# Nanobody substitutions against a Halorhodospira PrtN family protein

The target was a pyocin activator PrtN family protein from Halorhodospira, possibly a single domain of it.

Target sequence: MTSRSPTLLLLMAEHEYRTTLTVEEAGERYWGYTPAHARRLANEGTFPIPAFRAAESRKAPWLVLVSDLAEHLDTCRARAVKEREELRKVSA

Starting nanobody, numbered sequentially along the chain: QVQLQESGGGLVQPGGSLRLSCAASGSISSTSWVGWYRQAPGKQREPVAISLSPDDLVYAEPVKGRFTISRDNAQNKVYLQMNSLKPEDTAVYYCWLNRVILNTSSWGQGTQVTVSS

All structures and binding changes came from a model's assessment of each variant's interface, and none was measured.

## Mutant 1: L57T and I101V

This pair left predicted binding about the same, so the starting sequence remained the working design. In CDR2, T57 kept the backbone-to-backbone hydrogen bond that L57 made with target R4, a bond that needs no particular side chain. In CDR3, I101 had rested against target F52 and A54, whereas the shorter valine only grazed these and target T20 and L63.

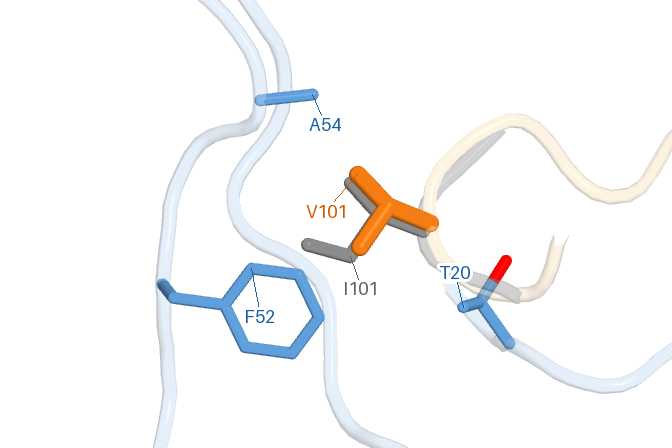
I101V beside target T20, F52 and A54, with the old side chain in gray, the new one in orange and target residues in blue. Dashes in these pictures mark polar contacts in a single prediction; some don't hold up in repeat predictions, and the text doesn't count them.

## Mutant 2: D55E

D55E made no appreciable difference to predicted affinity and was not kept. The CDR2 aspartate had only brushed target T2, and the longer glutamate found no consistent partner.

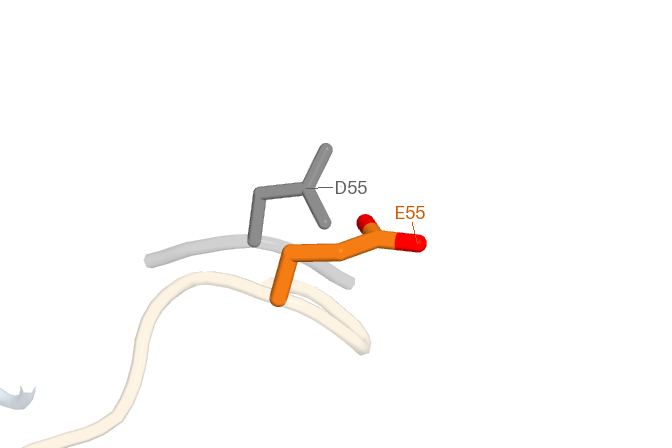
D55E, with no target residue near enough to be drawn.

## Mutant 3: L57Y and N98K

The mutant was a poorer predicted binder and was set aside. Y57 kept the backbone bond to target R4, lay against target T2 and S3, and hydrogen-bonded to the backbone of target M1. In CDR3, K98 still touched target T19 but traded the asparagine's hydrogen bond to it for one to the target Y17 backbone. Binder W33 also lost contact with target V66. The new contacts may not have offset these losses, though neither substitution was isolated.

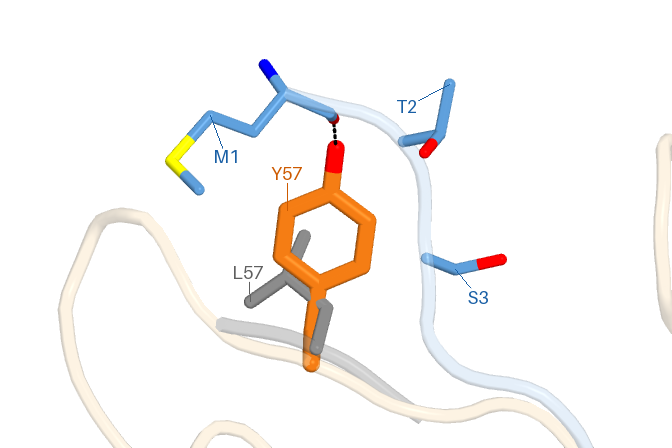
L57Y with target M1, T2 and S3.

## Mutant 4: L52P and V58N

Together these CDR2 substitutions were predicted to impair binding, and they were dropped. L52 had packed against target R4 and L8, and V58 against target R4 and L9. The mutant could not be placed reliably on the target. Proline may have distorted the loop, or polar asparagine may have suited the leucine surface poorly.

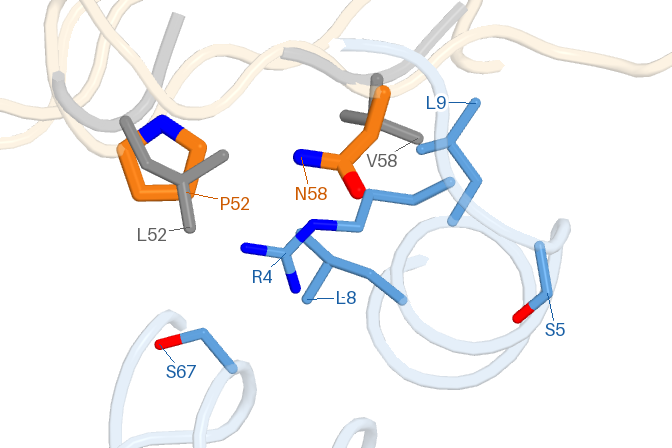
V58N and L52P with target R4, S5, L8, L9 and S67.

## Mutant 5: W33H

W33H was expected to be a much weaker binder and was discarded. The CDR1 tryptophan had spanned target L8, M12, T19, V66 and S67, a largely nonpolar patch formed mostly by helices. With histidine, the model found no convincing binding arrangement. The smaller, more polar ring probably could not cover that surface.

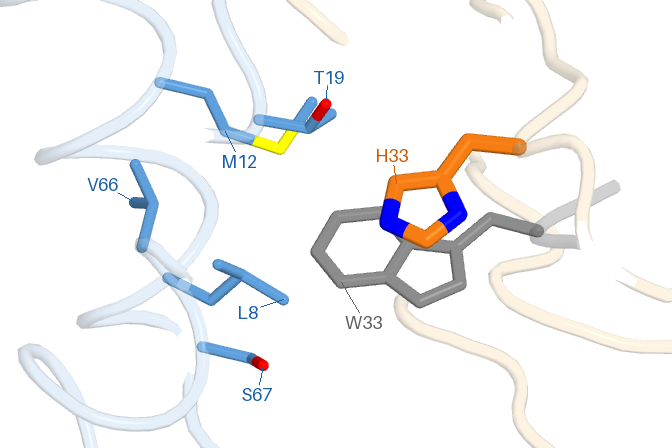
W33H with target L8, M12, T19, V66 and S67.

## Mutant 6: W33Q and D56R

Predicted affinity was far lower, and the working design stayed unchanged. Again no dependable complex emerged. Glutamine removed the broad ring at position 33, while D56R replaced the CDR2 salt-bridge partner of target R4 with a like charge. Given the histidine result, losing the tryptophan might have been enough, so the cost of the charge reversal remained unknown.

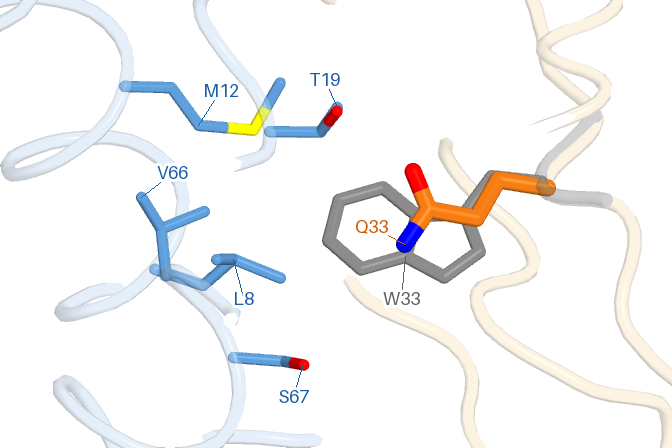
W33Q laid onto the earlier design's pose, with target L8, M12, T19, V66 and S67.

## Mutant 7: N103D

N103D was computed to be favorable, and this mutant became the working design. The CDR3 asparagine had lain against target R18 and hydrogen-bonded to both the backbone and side chain of target T19. Aspartate preserved all of this and also packed against T19, although binder V100 stopped doing so. A negative charge beside R18 plausibly helped, even though no salt bridge was seen.

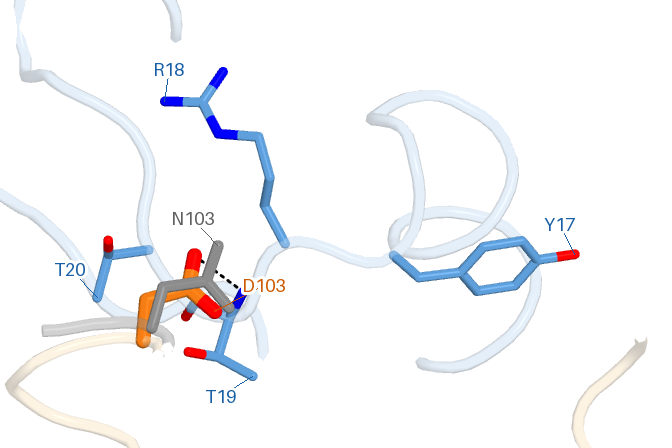
N103D with target Y17, R18, T19 and T20.

## Mutant 8: Y59S and D103N

This combination was expected to be a weaker binder and was not retained. In CDR2, Y59 had leaned on target S3, whereas serine merely skimmed target L9. N103 kept the hydrogen bonds to target T19 but lost the packing against R18 and T19. Binder V100 regained its T19 contact, and framework R45 gained a backbone hydrogen bond to target Y17. Undoing N103D probably contributed to the decline, leaving the role of Y59S uncertain.

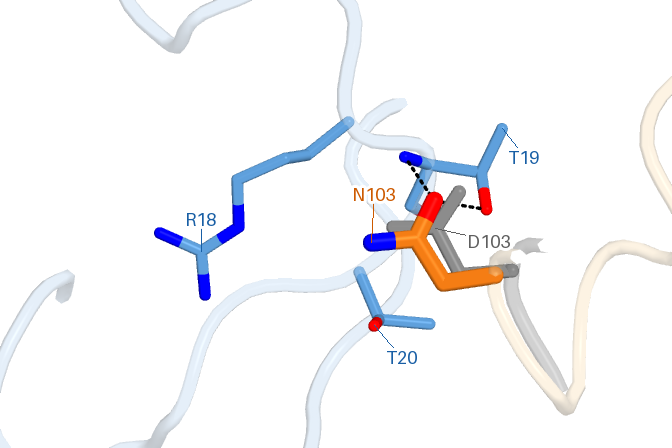
D103N with target R18, T19 and T20.

## Mutant 9: Y59N and D103H

The pair was computed to be strongly unfavorable and was dropped. N59 made only glancing contact with target S3 and L9. H103 lost the aspartate's hydrogen bonds to target T19 and hardly reached target R18 and T20, although binder V100 again packed against T19. Losing those bonds could explain why the decline exceeded that with asparagine at 103, but position 59 differed too.

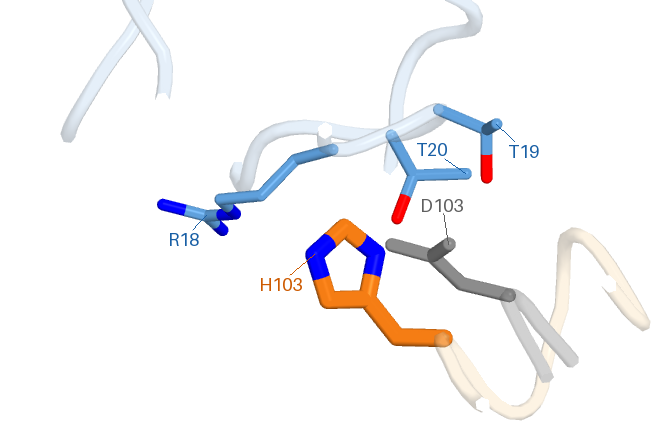
D103H with target R18, T19 and T20.

## Mutant 10: P54E and D56N

The result was a far poorer predicted binder, and it was not carried forward. At CDR2 position 54, proline and glutamate alike only grazed target M1. N56 still lay against target R4 but, being neutral, could not form the aspartate's salt bridge. That lost charge pair was the likelier cause, although the substitutions came together.

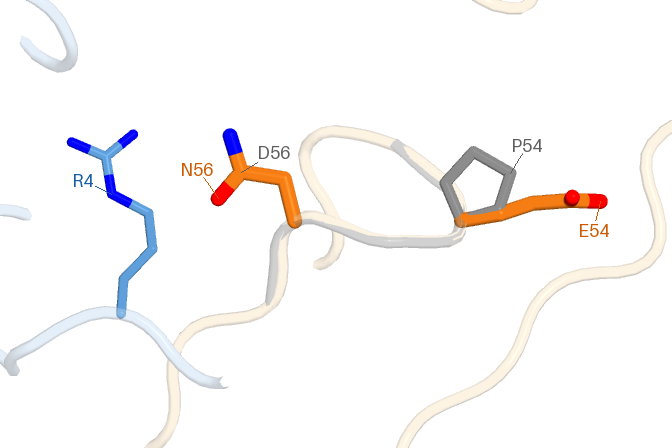
D56N and P54E with target R4.

## Mutant 11: L57T and L102W

These substitutions were predicted to improve binding, and both joined N103D in the working design. T57 retained the backbone bond to target R4 while giving up the leucine's contact with target M1. In CDR3, L102 had no lasting partner, and the larger W102 just reached target A54. Framework Y37 and binder E61 lost their contacts with target Y17 and P6, respectively. The contacts did not explain the gain, and neither substitution could be credited alone.

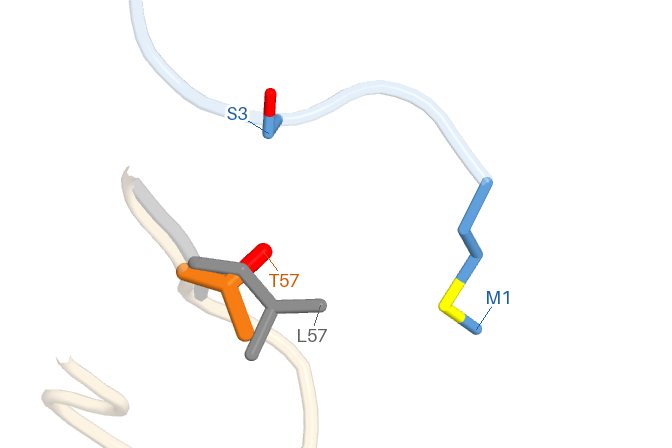
L57T with target M1 and S3.

## Mutant 12: D55E

On the updated working design, D55E again left predicted affinity essentially unchanged and was not adopted. Aspartate faintly touched target M1, and glutamate made no persistent contact, consistent with a position at the edge of the interface.

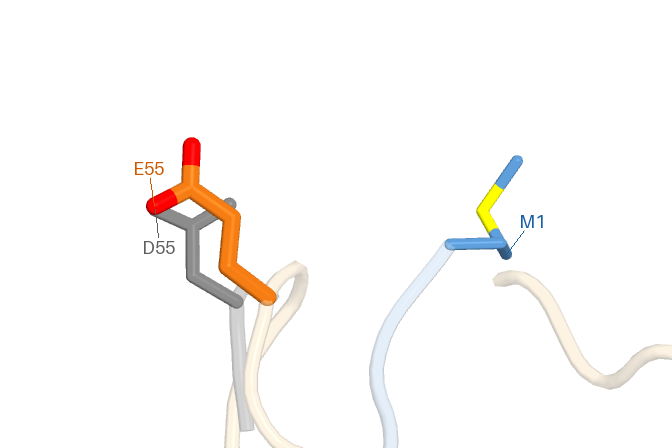
D55E with target M1.

## Mutant 13: P54E

Alone, P54E was computed to be neutral, so the working design kept its proline. Neither side chain held a contact with the target. This pointed further toward D56N as the cause of the decline in mutant 10, though the background had since changed.

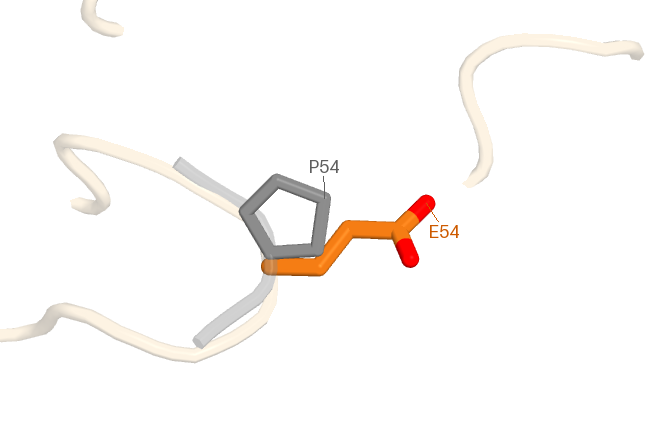
P54E, with no target residue within drawing range.

## Mutant 14: D103S

Predicted affinity was lower with D103S, and the aspartate stayed. Serine maintained the hydrogen bonds to target T19 but no longer packed against R18 or T19. Binder Y37 and W96 picked up contacts with target Y17 and M12, respectively, without making up the difference. Since asparagine and serine both made the T19 bonds, the aspartate's advantage probably lay in its charge and fit beside R18.

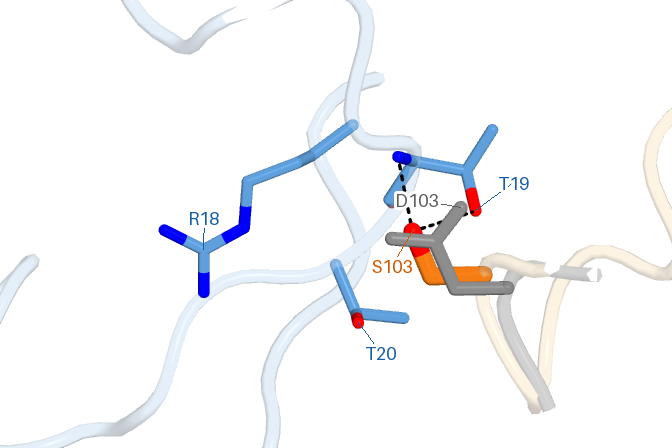
D103S with target R18, T19 and T20.

## Mutant 15: L52M and T57Y

This mutant was expected to be a weaker binder and was set aside. M52 contacted target R4 and L8 as leucine had, and Y57 added contact with target M1 while keeping the R4 backbone bond. Binder Y37, E61 and W96 gained contacts with target Y17, P6 and T19, respectively. These additions offered no explanation for the decline. Tyrosine at 57 had also accompanied a setback in mutant 3, but was never tested alone.

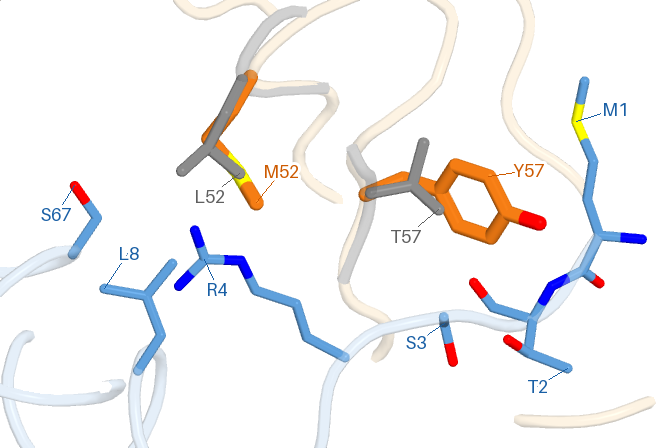
T57Y and L52M with target M1, T2, S3, R4, L8 and S67.

## Mutant 16: V100F and D103K

These CDR3 substitutions were predicted to impair binding severely and were discarded. V100 had made a backbone hydrogen bond to target T19, next to the contacts of D103, but the mutant had no trustworthy placement. Lysine may have been repelled by target R18, and the bulky phenylalanine may have crowded the loop.

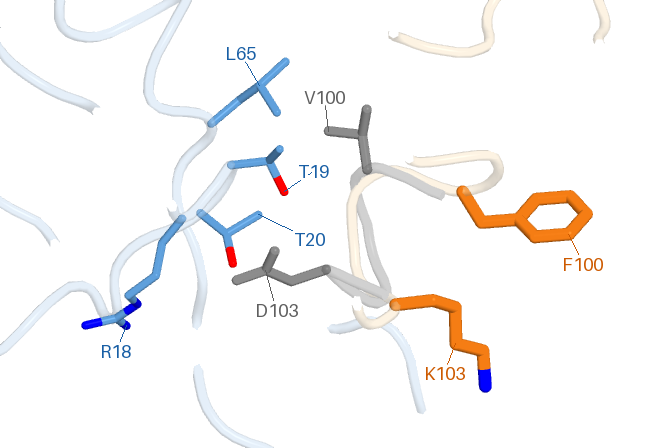
D103K and V100F with target R18, T19, T20 and L65.

## Mutant 17: P54E and T104I

The mutant was a better predicted binder, and both substitutions entered the working design. Neither position contacted the target consistently before or after, though binder W96 now packed against target T19. Because P54E alone had been neutral on the same background, the gain probably came from T104I or from the combination. An indirect effect on the shape of CDR3 was possible but not established.

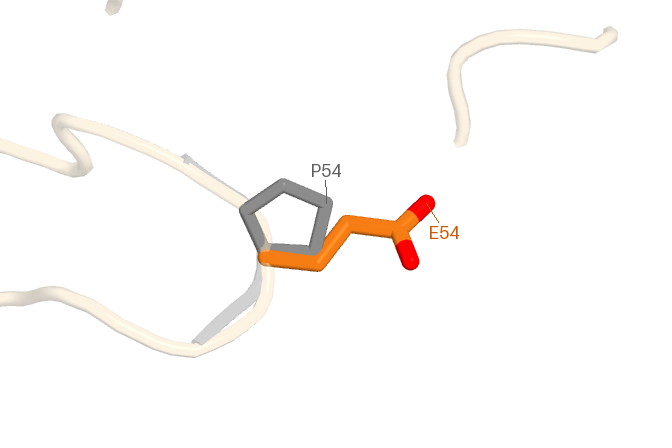
P54E, with no target residue close enough to appear.

## The final design

The best design overall carried P54E, L57T, L102W, N103D and T104I. It was expected to be a much stronger binder than the starting nanobody, although confidence in its modelled interface was only moderate.

Final sequence: QVQLQESGGGLVQPGGSLRLSCAASGSISSTSWVGWYRQAPGKQREPVAISLSEDDTVYAEPVKGRFTISRDNAQNKVYLQMNSLKPEDTAVYYCWLNRVIWDISSWGQGTQVTVSS

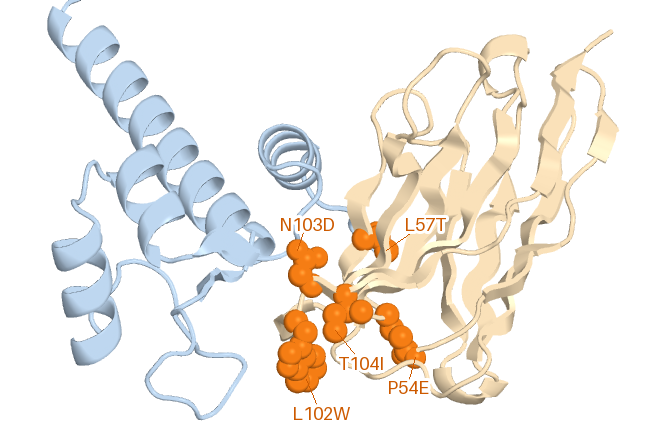
The whole final complex, with the target in pale blue, the binder in pale orange and side chains that differ from the start as orange spheres.

## What the predictions favored for this target

The predictions favored a large aromatic side chain at binder position 33, where tryptophan covered target L8, M12, T19, V66 and S67. Nonpolar P47, I50, L52 and V58 of the binder surrounded the same target helix at L8, L9 and M12.

Acidic side chains were favored beside the target's R4 and R18. Binder D56 formed a salt bridge with R4, despite lying near the like-charged target E71 in the final model. Binder D103 sat against R18 and hydrogen-bonded to target T19, which also bonded to binder N98 and the V100 backbone. Nearby, binder I101 packed against target F52 and A54, and W102 hydrogen-bonded to the A54 backbone in the final model. Position 57 held target R4 through its backbone, for which a compact threonine sufficed.

The clearest things to avoid were a smaller, polar residue at 33 and loss of the aspartate at 103. Paired substitutions also argued, less directly, against removing the charge at 56, disturbing L52 and V58, or placing tyrosine at 57. Positions 54 and 55 tolerated glutamate, and extra contacts with the target's N-terminus did not by themselves signal better predicted binding.